The starting design is a 122-residue nanobody directed at an alginate lyase 2 domain-containing protein from Pararhizobium antarcticum. All structures and outcomes described here are computed, and none has been measured.

Target sequence: MDGQGDEYQWRIADGGHLAATLVVDELPMTSASKPGRIIIGQIHGPDDELCRLYFDNGKLYFMDDKAGEAMEETQFDLVDTAGNPTNIRLGDEFSYTIDVDGKSLVVSATHEGTTYSATDIISRFWVDKDLYFKAGAYIQVGKPGSKARAVGTGQGKVTFTALTRPTHDIFRKPSAREIDQDDDSEG

Starting nanobody: QVQLVESGGGVVQAGGSLRLSCAASGSDFSLDNVAWYRQAPGNVRRLVAAIFGDDDEINYEDSVRGRFTISRDNAENTVSLQMNSLKPEDTAIYYCNVDYLDRDSDSWGASWGQGTQVTVSS

Co-folded model of the target and the binder:
């Protein structure tokens, strides 16, 4: 029951909604002694990722993929109505949502009562893909020669206090996750 | 591969208008979703307007709603953005983006233009 490998899969036509409340406890470090970024939420297909939500030293943005790895990724910063980005400190509680409504991808976050969002349209490439959500802490630094975009060490830690996804009523345990796979190479 | 060429950018005074155009060319293809994005100085690229290929629904960023109009011509494979009541904060590089069906491979692709500069002076 718990830890079953059958993630709930959905199609663009059905839509999907991931909601989370969390704290980022720790970030890895790059070799330049700067905080490294982590991925905290994703929409994953069979081989590719439609959406990767990054926490980058307090700034939230997502990267999306229009047509698989053949395309350069585009960054979409989450901003408030005045265009200000997030500035979330380690230890701050915040929430995010990743929403697909048939055609659009909307990523939103709330921090200290302010809502930040970004929107993109979804390529038809994804219409016939079985998709699933991932939430966790996926580090984006690695050793030299890895597929990570930056050289660095350490771990990312997040604590989830709430997590909701389609048709899955099991609350995920708060956890920090270290992922050694090259998630950002698929974008 | 579908290639995009944007045109129509330039310098205009606040309150003015510009019309951007994006021409798609390539082997046997059809356009699906079409969109305009913009990148202001020091910022990242953001969606401005889109037409969805399945039902022609149109979406606009809130800050441009009522001032900008996206349109397409499927026979000419062109996408346009009519920009009225321009403001200094509309200053950006504007990029065309399309999804397309490549009929030679029966697969979906996407393309970006190289961008066209719009500068709105006060």
């Amino acid at each position: 029951m718990d830890g079953q490998g059958d993630e709930y899969q959905w199609r663009i036509a059905d839509g999907g909604h991931l909601a989370a409340t969390l704290v980022v406890d720790e970030l890895p470090m790059t070799s330049a002694s700067k905080p490294g970024r982590i991925i905290i939420g994703q929409i994953h297909g069979p081989d590719d990722e439609l959406c990767r939500l990054y926490f980058d030293n307090g700034k939230l943005y997502f990267m999306d993929d229009k047509a698989g790895e053949a395309m350069e990724e585009t960054q979409f910063d989450l901003v408030d109505t005045a265009g200000n980005p997030t500035n979330i400190r380690l230890g701050d509680e915040f929430s995010y949502t990743i929403d697909v409504d048939g055609k659009s991808l909307v990523v939103s976050a709330t921090h200290e009562g302010t809502t930040y969002s970004a929107t993109d349209i979804i390529s038809r490439f994804w219409v016939d893909k079985d998709l699933y959500f991932k939430a966790g802490a996926y580090i984006q630094v690695g050793k030299p020669g890895s597929k990570a975009r930056a050289v660095g060490t350490g771990q990312g830690k997040v604590t989830f206090t709430a997590l909701t996804r389609p048709t899955h009523d099991i609350f995920r345990k708060p956890s920090a996750r270290e992922i050694d796979q090259d998630d950002d190479s698929e974008g | 591969q579908v290639q995009l060429v944007e045109s129509g950018g330039g310098v205009v005074q606040a309150g003015g208008s510009l019309r951007l155009s994006c021409a798609a060319s390539g082997s046997d293809f059809s356009l699906d979703n079409v969109a305009w994005y913009r990148q202001a100085p020091g910022n990242v690229r953001r969606l401005v307007a889109a037409i969805f290929g399945d039902d022609d629904e149109i979406n606009y960023e809130d800050s441009v709603r009522g001032r900008f109009t996206i349109s397409r011509d499927n026979a000419e494979n062109t996408v346009s953005l009519q920009m009225n009541s321009l403001k200094p904060e509309d200053t950006a590089i504007y990029y065309c983006n399309v999804d397309y069906l490549d009929r030679d491979s029966d697969s979906w692709g996407a393309s970006w233009g190289q961008g066209t500069q719009v500068t709105v002076s006060s």

Residues are numbered sequentially along each chain, not by an antibody scheme. The nanobody sits against the target's stretch from Asp120 to Phe125, which runs from a strand through a loop into a helix. Its CDR1 and CDR3 meet the helical end, its CDR2 faces Lys103 and Ile121, and its framework reaches Lys66, Phe76, Asp77, Val79 and Asp120. Each mutant is built on the best design so far, called the parent.

The mutation E57S replaces a CDR2 glutamate that forms a salt bridge with the target's Lys103. In the model, it appears to boost binding, and the mutant becomes the parent. Ser57 only grazes the lysine, and the binder's Tyr37 loses its hydrogen bond to Asp120. These losses do not explain the gain, though with the binder's Asp54 and Asp55 also pairing with Lys103, a third acid may be surplus.

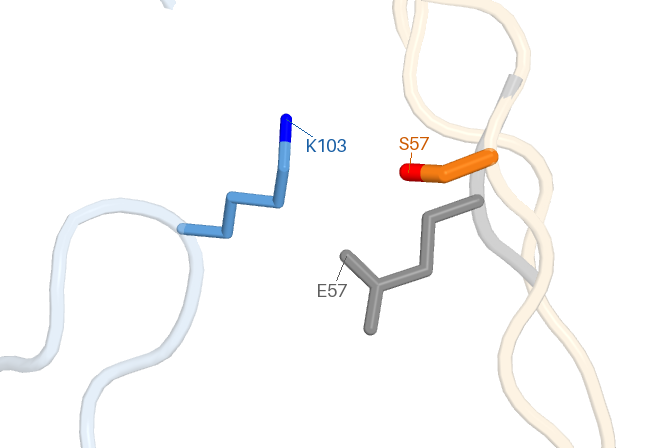
E57S beside the target's Lys103, with the old side chain in gray, the new one in orange and target residues in blue. Dashes in these pictures mark polar contacts in a single prediction; some don't hold up in repeat predictions, and the text doesn't count them.

D55H alters another of the acids paired with Lys103. When it is introduced, the predicted complex is far weaker. No reliable pose emerges, so the histidine's contacts are unknown. Histidine is bulkier than aspartate and mostly uncharged, and the loss of this particular salt bridge may be costly.

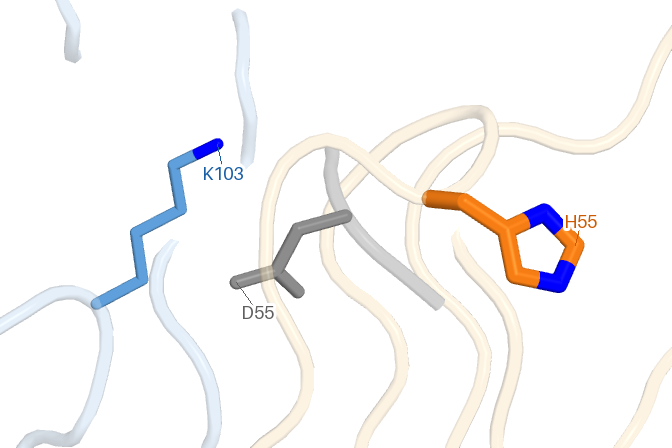
D55H and the target's Lys103.

G109R adds a long, positive side chain in CDR3, where glycine just brushes the target's Ala67. With it, binding is expected to strengthen, and the mutation is carried forward. Arg109 lightly touches Ala67 and Glu69. In the framework, Tyr37 gains hydrogen bonds to the target's Lys66 and Asp120, while some packing on Val79 and Ile121 is lost. The benefit may come from a small shift in how the nanobody sits.

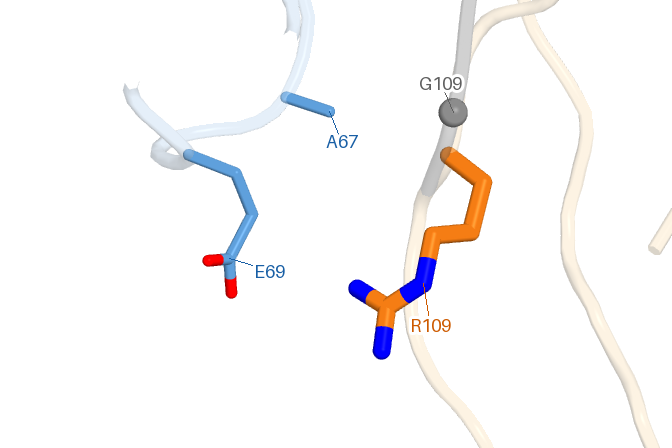
G109R with the target's Ala67 and Glu69.

W108N removes a CDR3 tryptophan that rests on Arg124 and Phe125 in the target's helix. The mutant's predicted binding is greatly diminished. Asn108 keeps contact with Phe125 but not with Arg124. A small amide probably cannot replace the broad aromatic face that suits an arginine side chain.

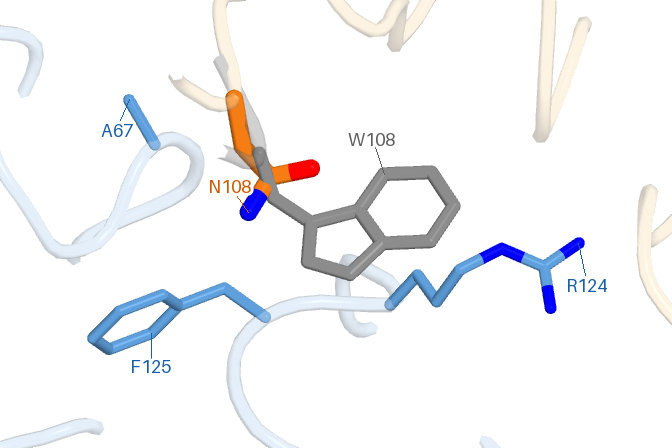
W108N with the target's Ala67, Arg124 and Phe125.

N33F changes a CDR1 asparagine that hydrogen bonds to the backbone of the target's Ile122. Compared with the parent, it is predicted to reduce affinity sharply. The model cannot place this mutant with confidence. Phenylalanine cannot make that bond, and its ring may be too large to fit so near the target's backbone.

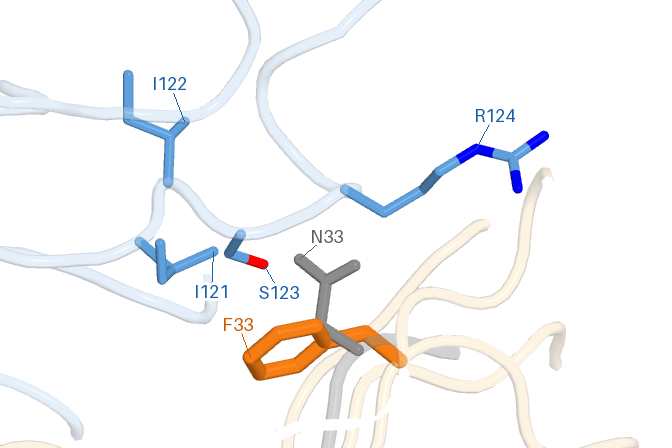
N33F beside the target's Ile121 through Arg124.

D99F replaces a CDR3 aspartate lying against the target's Ser123. Set against the parent, this mutant ranks far lower for predicted binding. It too lacks a dependable pose. A plausible reading is that this polar spot at the start of the helix suits a small hydrogen-bond acceptor better than a hydrophobic ring.

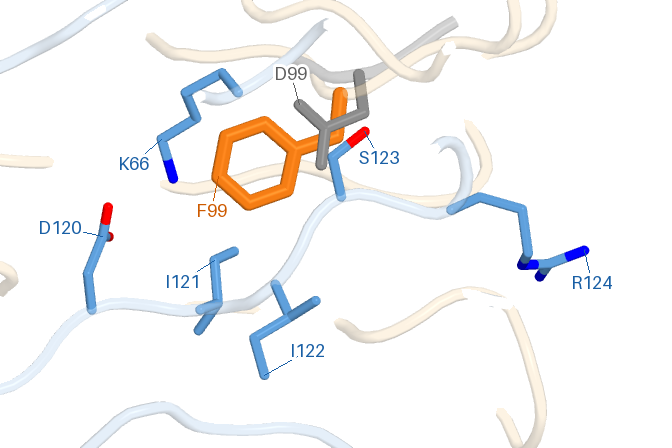
D99F laid onto the parent's pose, with the target's Lys66 and Asp120 through Arg124.

D32R reverses the charge of a CDR1 residue that packs against the target's Arg124 and forms a salt bridge with it. The computed result is that binding suffers. Arg32 still touches Arg124, but two positive groups now lie close together, so repulsion probably takes the place of attraction.

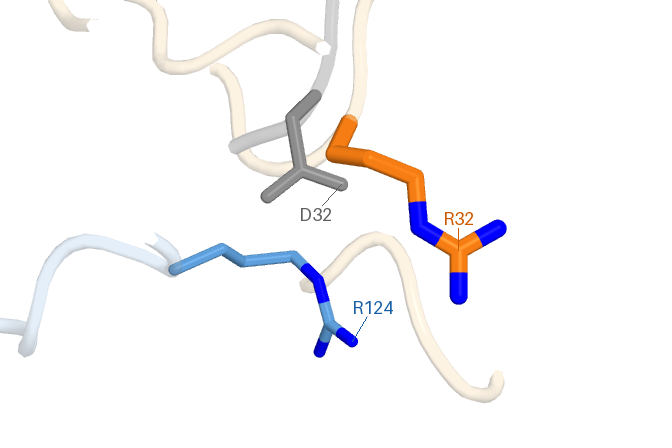
D32R and the target's Arg124.

A50W enlarges a CDR2 alanine that touches the target's Ile121. With this mutation the modelled complex is tighter, and the mutant becomes the parent. Trp50 packs on the same isoleucine, presumably covering more of its hydrophobic surface. The binder's Asn33 loses its bond to the Ile122 backbone, which suggests that N33F suffered more from bulk than from losing that bond.

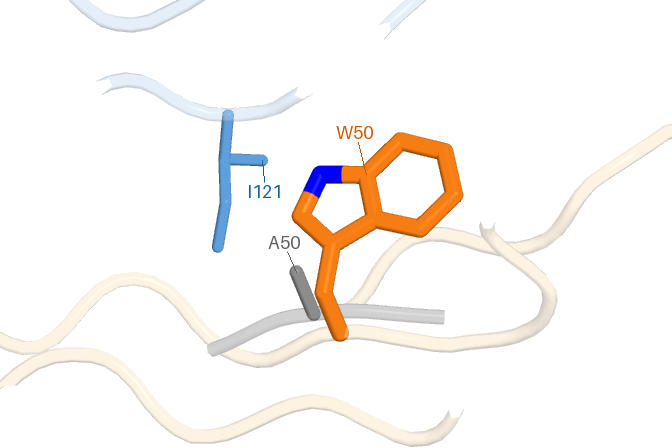
A50W and the target's Ile121.

N97R lengthens a CDR3 residue that is in only faint contact with the target's Lys66. Binding should weaken, according to the model. Arg97 does form a salt bridge with Asp120 and packs on Ile121. However, the binder's Tyr37 loses its hydrogen bond to Lys66, and its Asp99 loses the bonds it makes in this parent to Ser123 and the Arg124 backbone. The new pairing seems not to repay the disturbance around it.

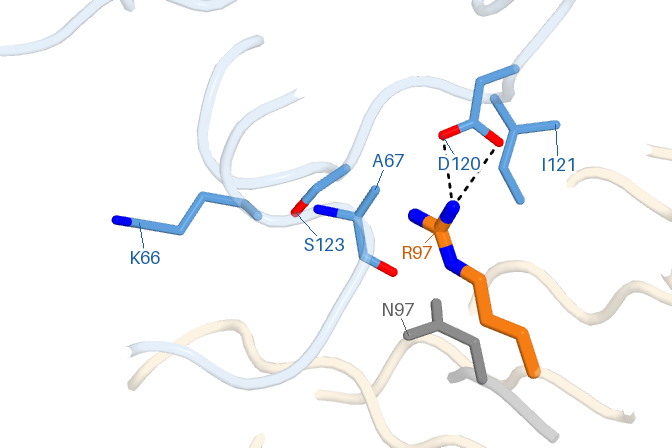
N97R with the target's Lys66, Ala67, Asp120, Ile121 and Ser123.

D54I puts a hydrophobic residue in place of a CDR2 aspartate that packs and pairs with Lys103. Predicted binding is essentially preserved, and the parent is retained. Ile54 makes only glancing contact with the target's Lys103 and Arg124. The binder's Asp99 loses its two hydrogen bonds, while Asn33 regains its contacts with Ile121 and Ile122. These changes may offset each other, and the salt bridge at position 54 appears dispensable.

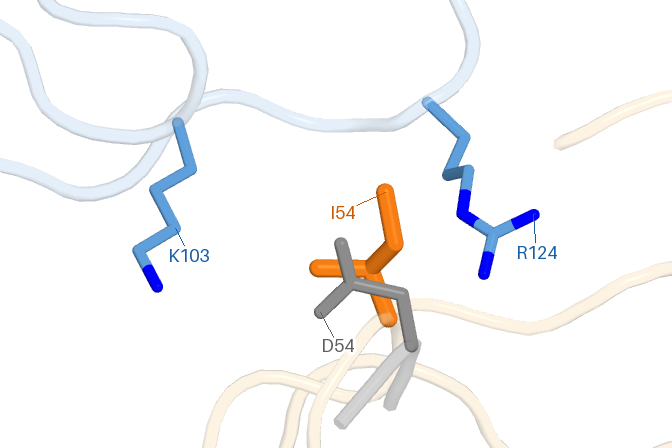
D54I with the target's Lys103 and Arg124.

F52V shrinks a CDR2 phenylalanine that lies against both Lys103 and Ile121 of the target. Relative to the parent, it is predicted to lower affinity considerably. Val52 reaches only the lysine. The binder's Asp55 also loses its salt bridge, and its Trp112 leaves Thr74. Valine is hydrophobic but apparently too short to span the two target residues.

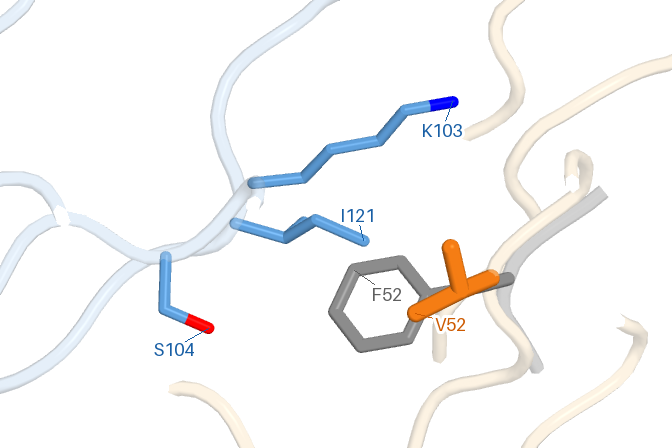
F52V with the target's Lys103, Ser104 and Ile121.

W108F revisits the CDR3 tryptophan, which in this parent leans on the target's Arg124. The mutant ranks about level with the parent for predicted binding and is not adopted. Phe108 packs on both Arg124 and Phe125. Taken with W108N, this suggests that the position needs an aromatic face, for which one ring is enough.

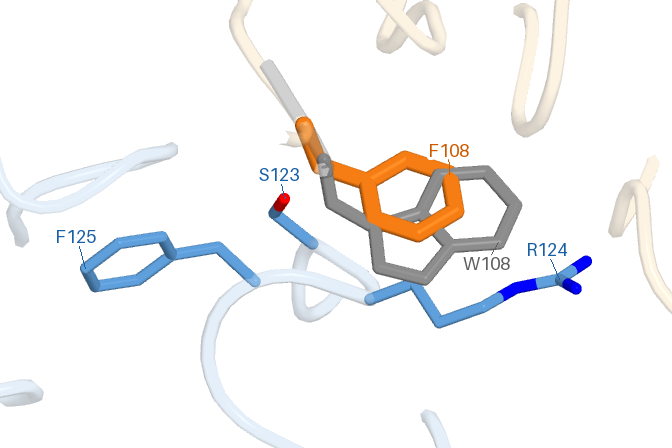
W108F with the target's Ser123, Arg124 and Phe125.

N97D places a negative charge on the asparagine that skims the target's Lys66. In the model, it appears to compromise binding severely. No trustworthy pose is found, so the cause is uncertain, but the target's Asp120, which Arg97 could reach, may repel the new acid. Both charges tried here fare worse than the neutral amide.

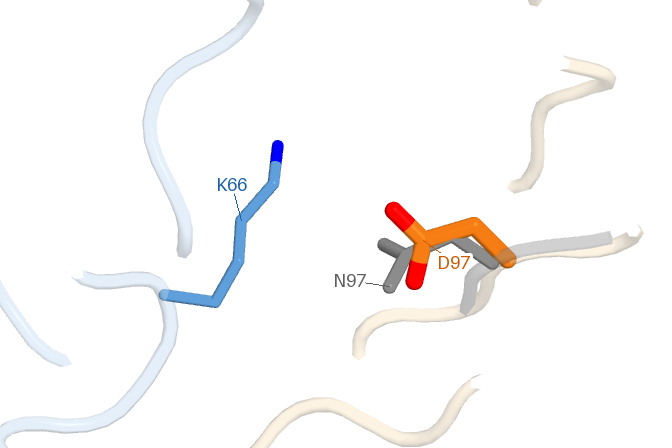
N97D laid onto the parent's pose, with the target's Lys66.

F52Q substitutes a flexible, polar side chain for the ring between the target's Lys103 and Ile121. When it is introduced, the modelled complex is much weaker. Like valine, Gln52 keeps the lysine and loses the isoleucine. The binder's Asp99 again loses its hydrogen bonds, although Asn33 recovers its contacts. The shared loss points to packing on Ile121 as an important role of position 52.

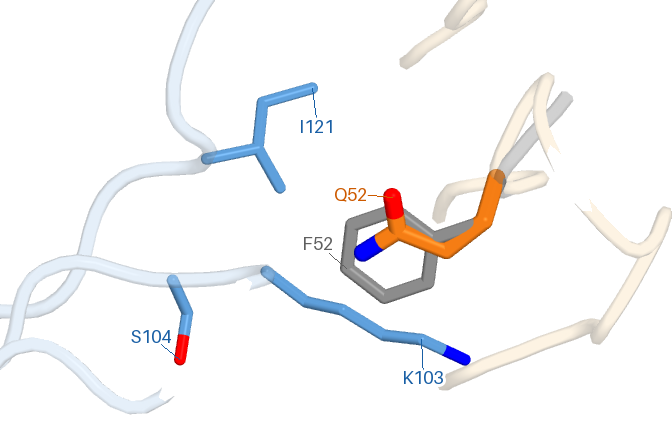
F52Q with the target's Lys103, Ser104 and Ile121.

R109G restores the original glycine, removing an arginine that by now forms a salt bridge with the target's Glu69. Binding is expected to remain about the same, and the parent keeps Arg109. The glycine makes no consistent contact, so the bridge seems to add little. The earlier gain from G109R may have been indirect, or may matter less once Trp50 is present.

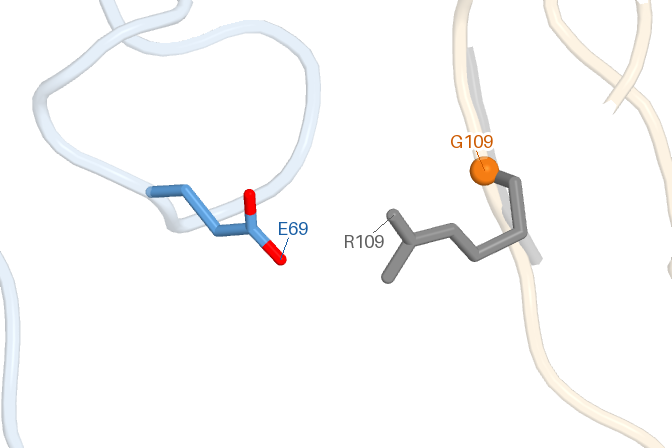
R109G and the target's Glu69.

F52W enlarges the ring that contacts the target's Lys103 and Ile121. The mutant's predicted binding is diminished, though less than with valine or glutamine. Trp52 keeps both contacts, but the binder's Asp55 loses its salt bridge with Lys103. The larger ring may disturb that pairing, leaving phenylalanine the best fit of those tried.

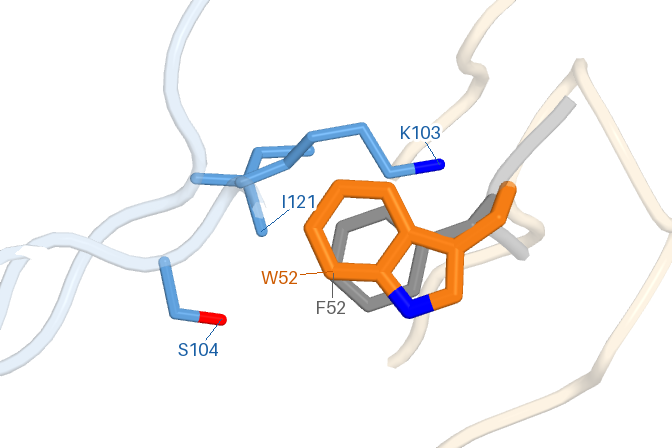
F52W with the target's Lys103, Ser104 and Ile121.

The best design overall carries E57S, G109R and A50W. Its predicted binding is far better than that of the starting design, and its interface is modelled with confidence.

Final nanobody: QVQLVESGGGVVQAGGSLRLSCAASGSDFSLDNVAWYRQAPGNVRRLVAWIFGDDDSINYEDSVRGRFTISRDNAENTVSLQMNSLKPEDTAIYYCNVDYLDRDSDSWRASWGQGTQVTVSS

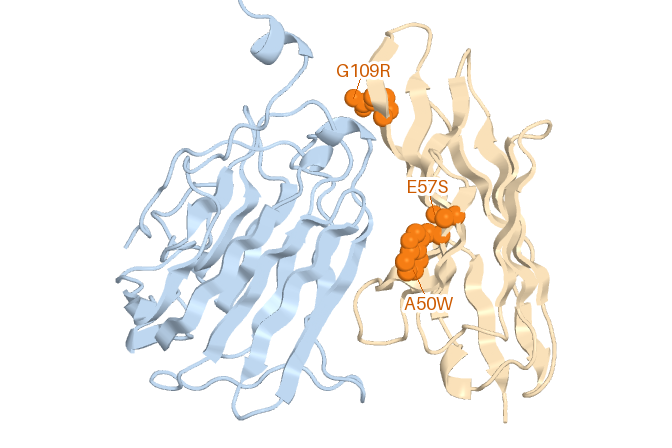
The final complex, with the target in pale blue, the binder in pale orange and the side chains that differ from the start as orange spheres.

The predictions favor a binder that covers the target's Ile121 with aromatic residues, tryptophan at position 50 and phenylalanine at 52. At the target's Arg124 they favor an aromatic ring at 108 and an acid at 32, with Asp99 bonding to Ser123 and the adjacent backbone. At the target's Lys103 they favor keeping Asp55, whereas position 54 tolerates isoleucine and position 57 does better with serine than glutamate. The binder's Tyr37 bonds to Lys66 and Asp120 but is never mutated, so its importance is untested, and Arg109 appears optional in the final design. The predictions disfavor bulky rings at 33 and 99, either charge at 97, a positive charge at 32, histidine at 55, and the loss of the ring at 52 or 108.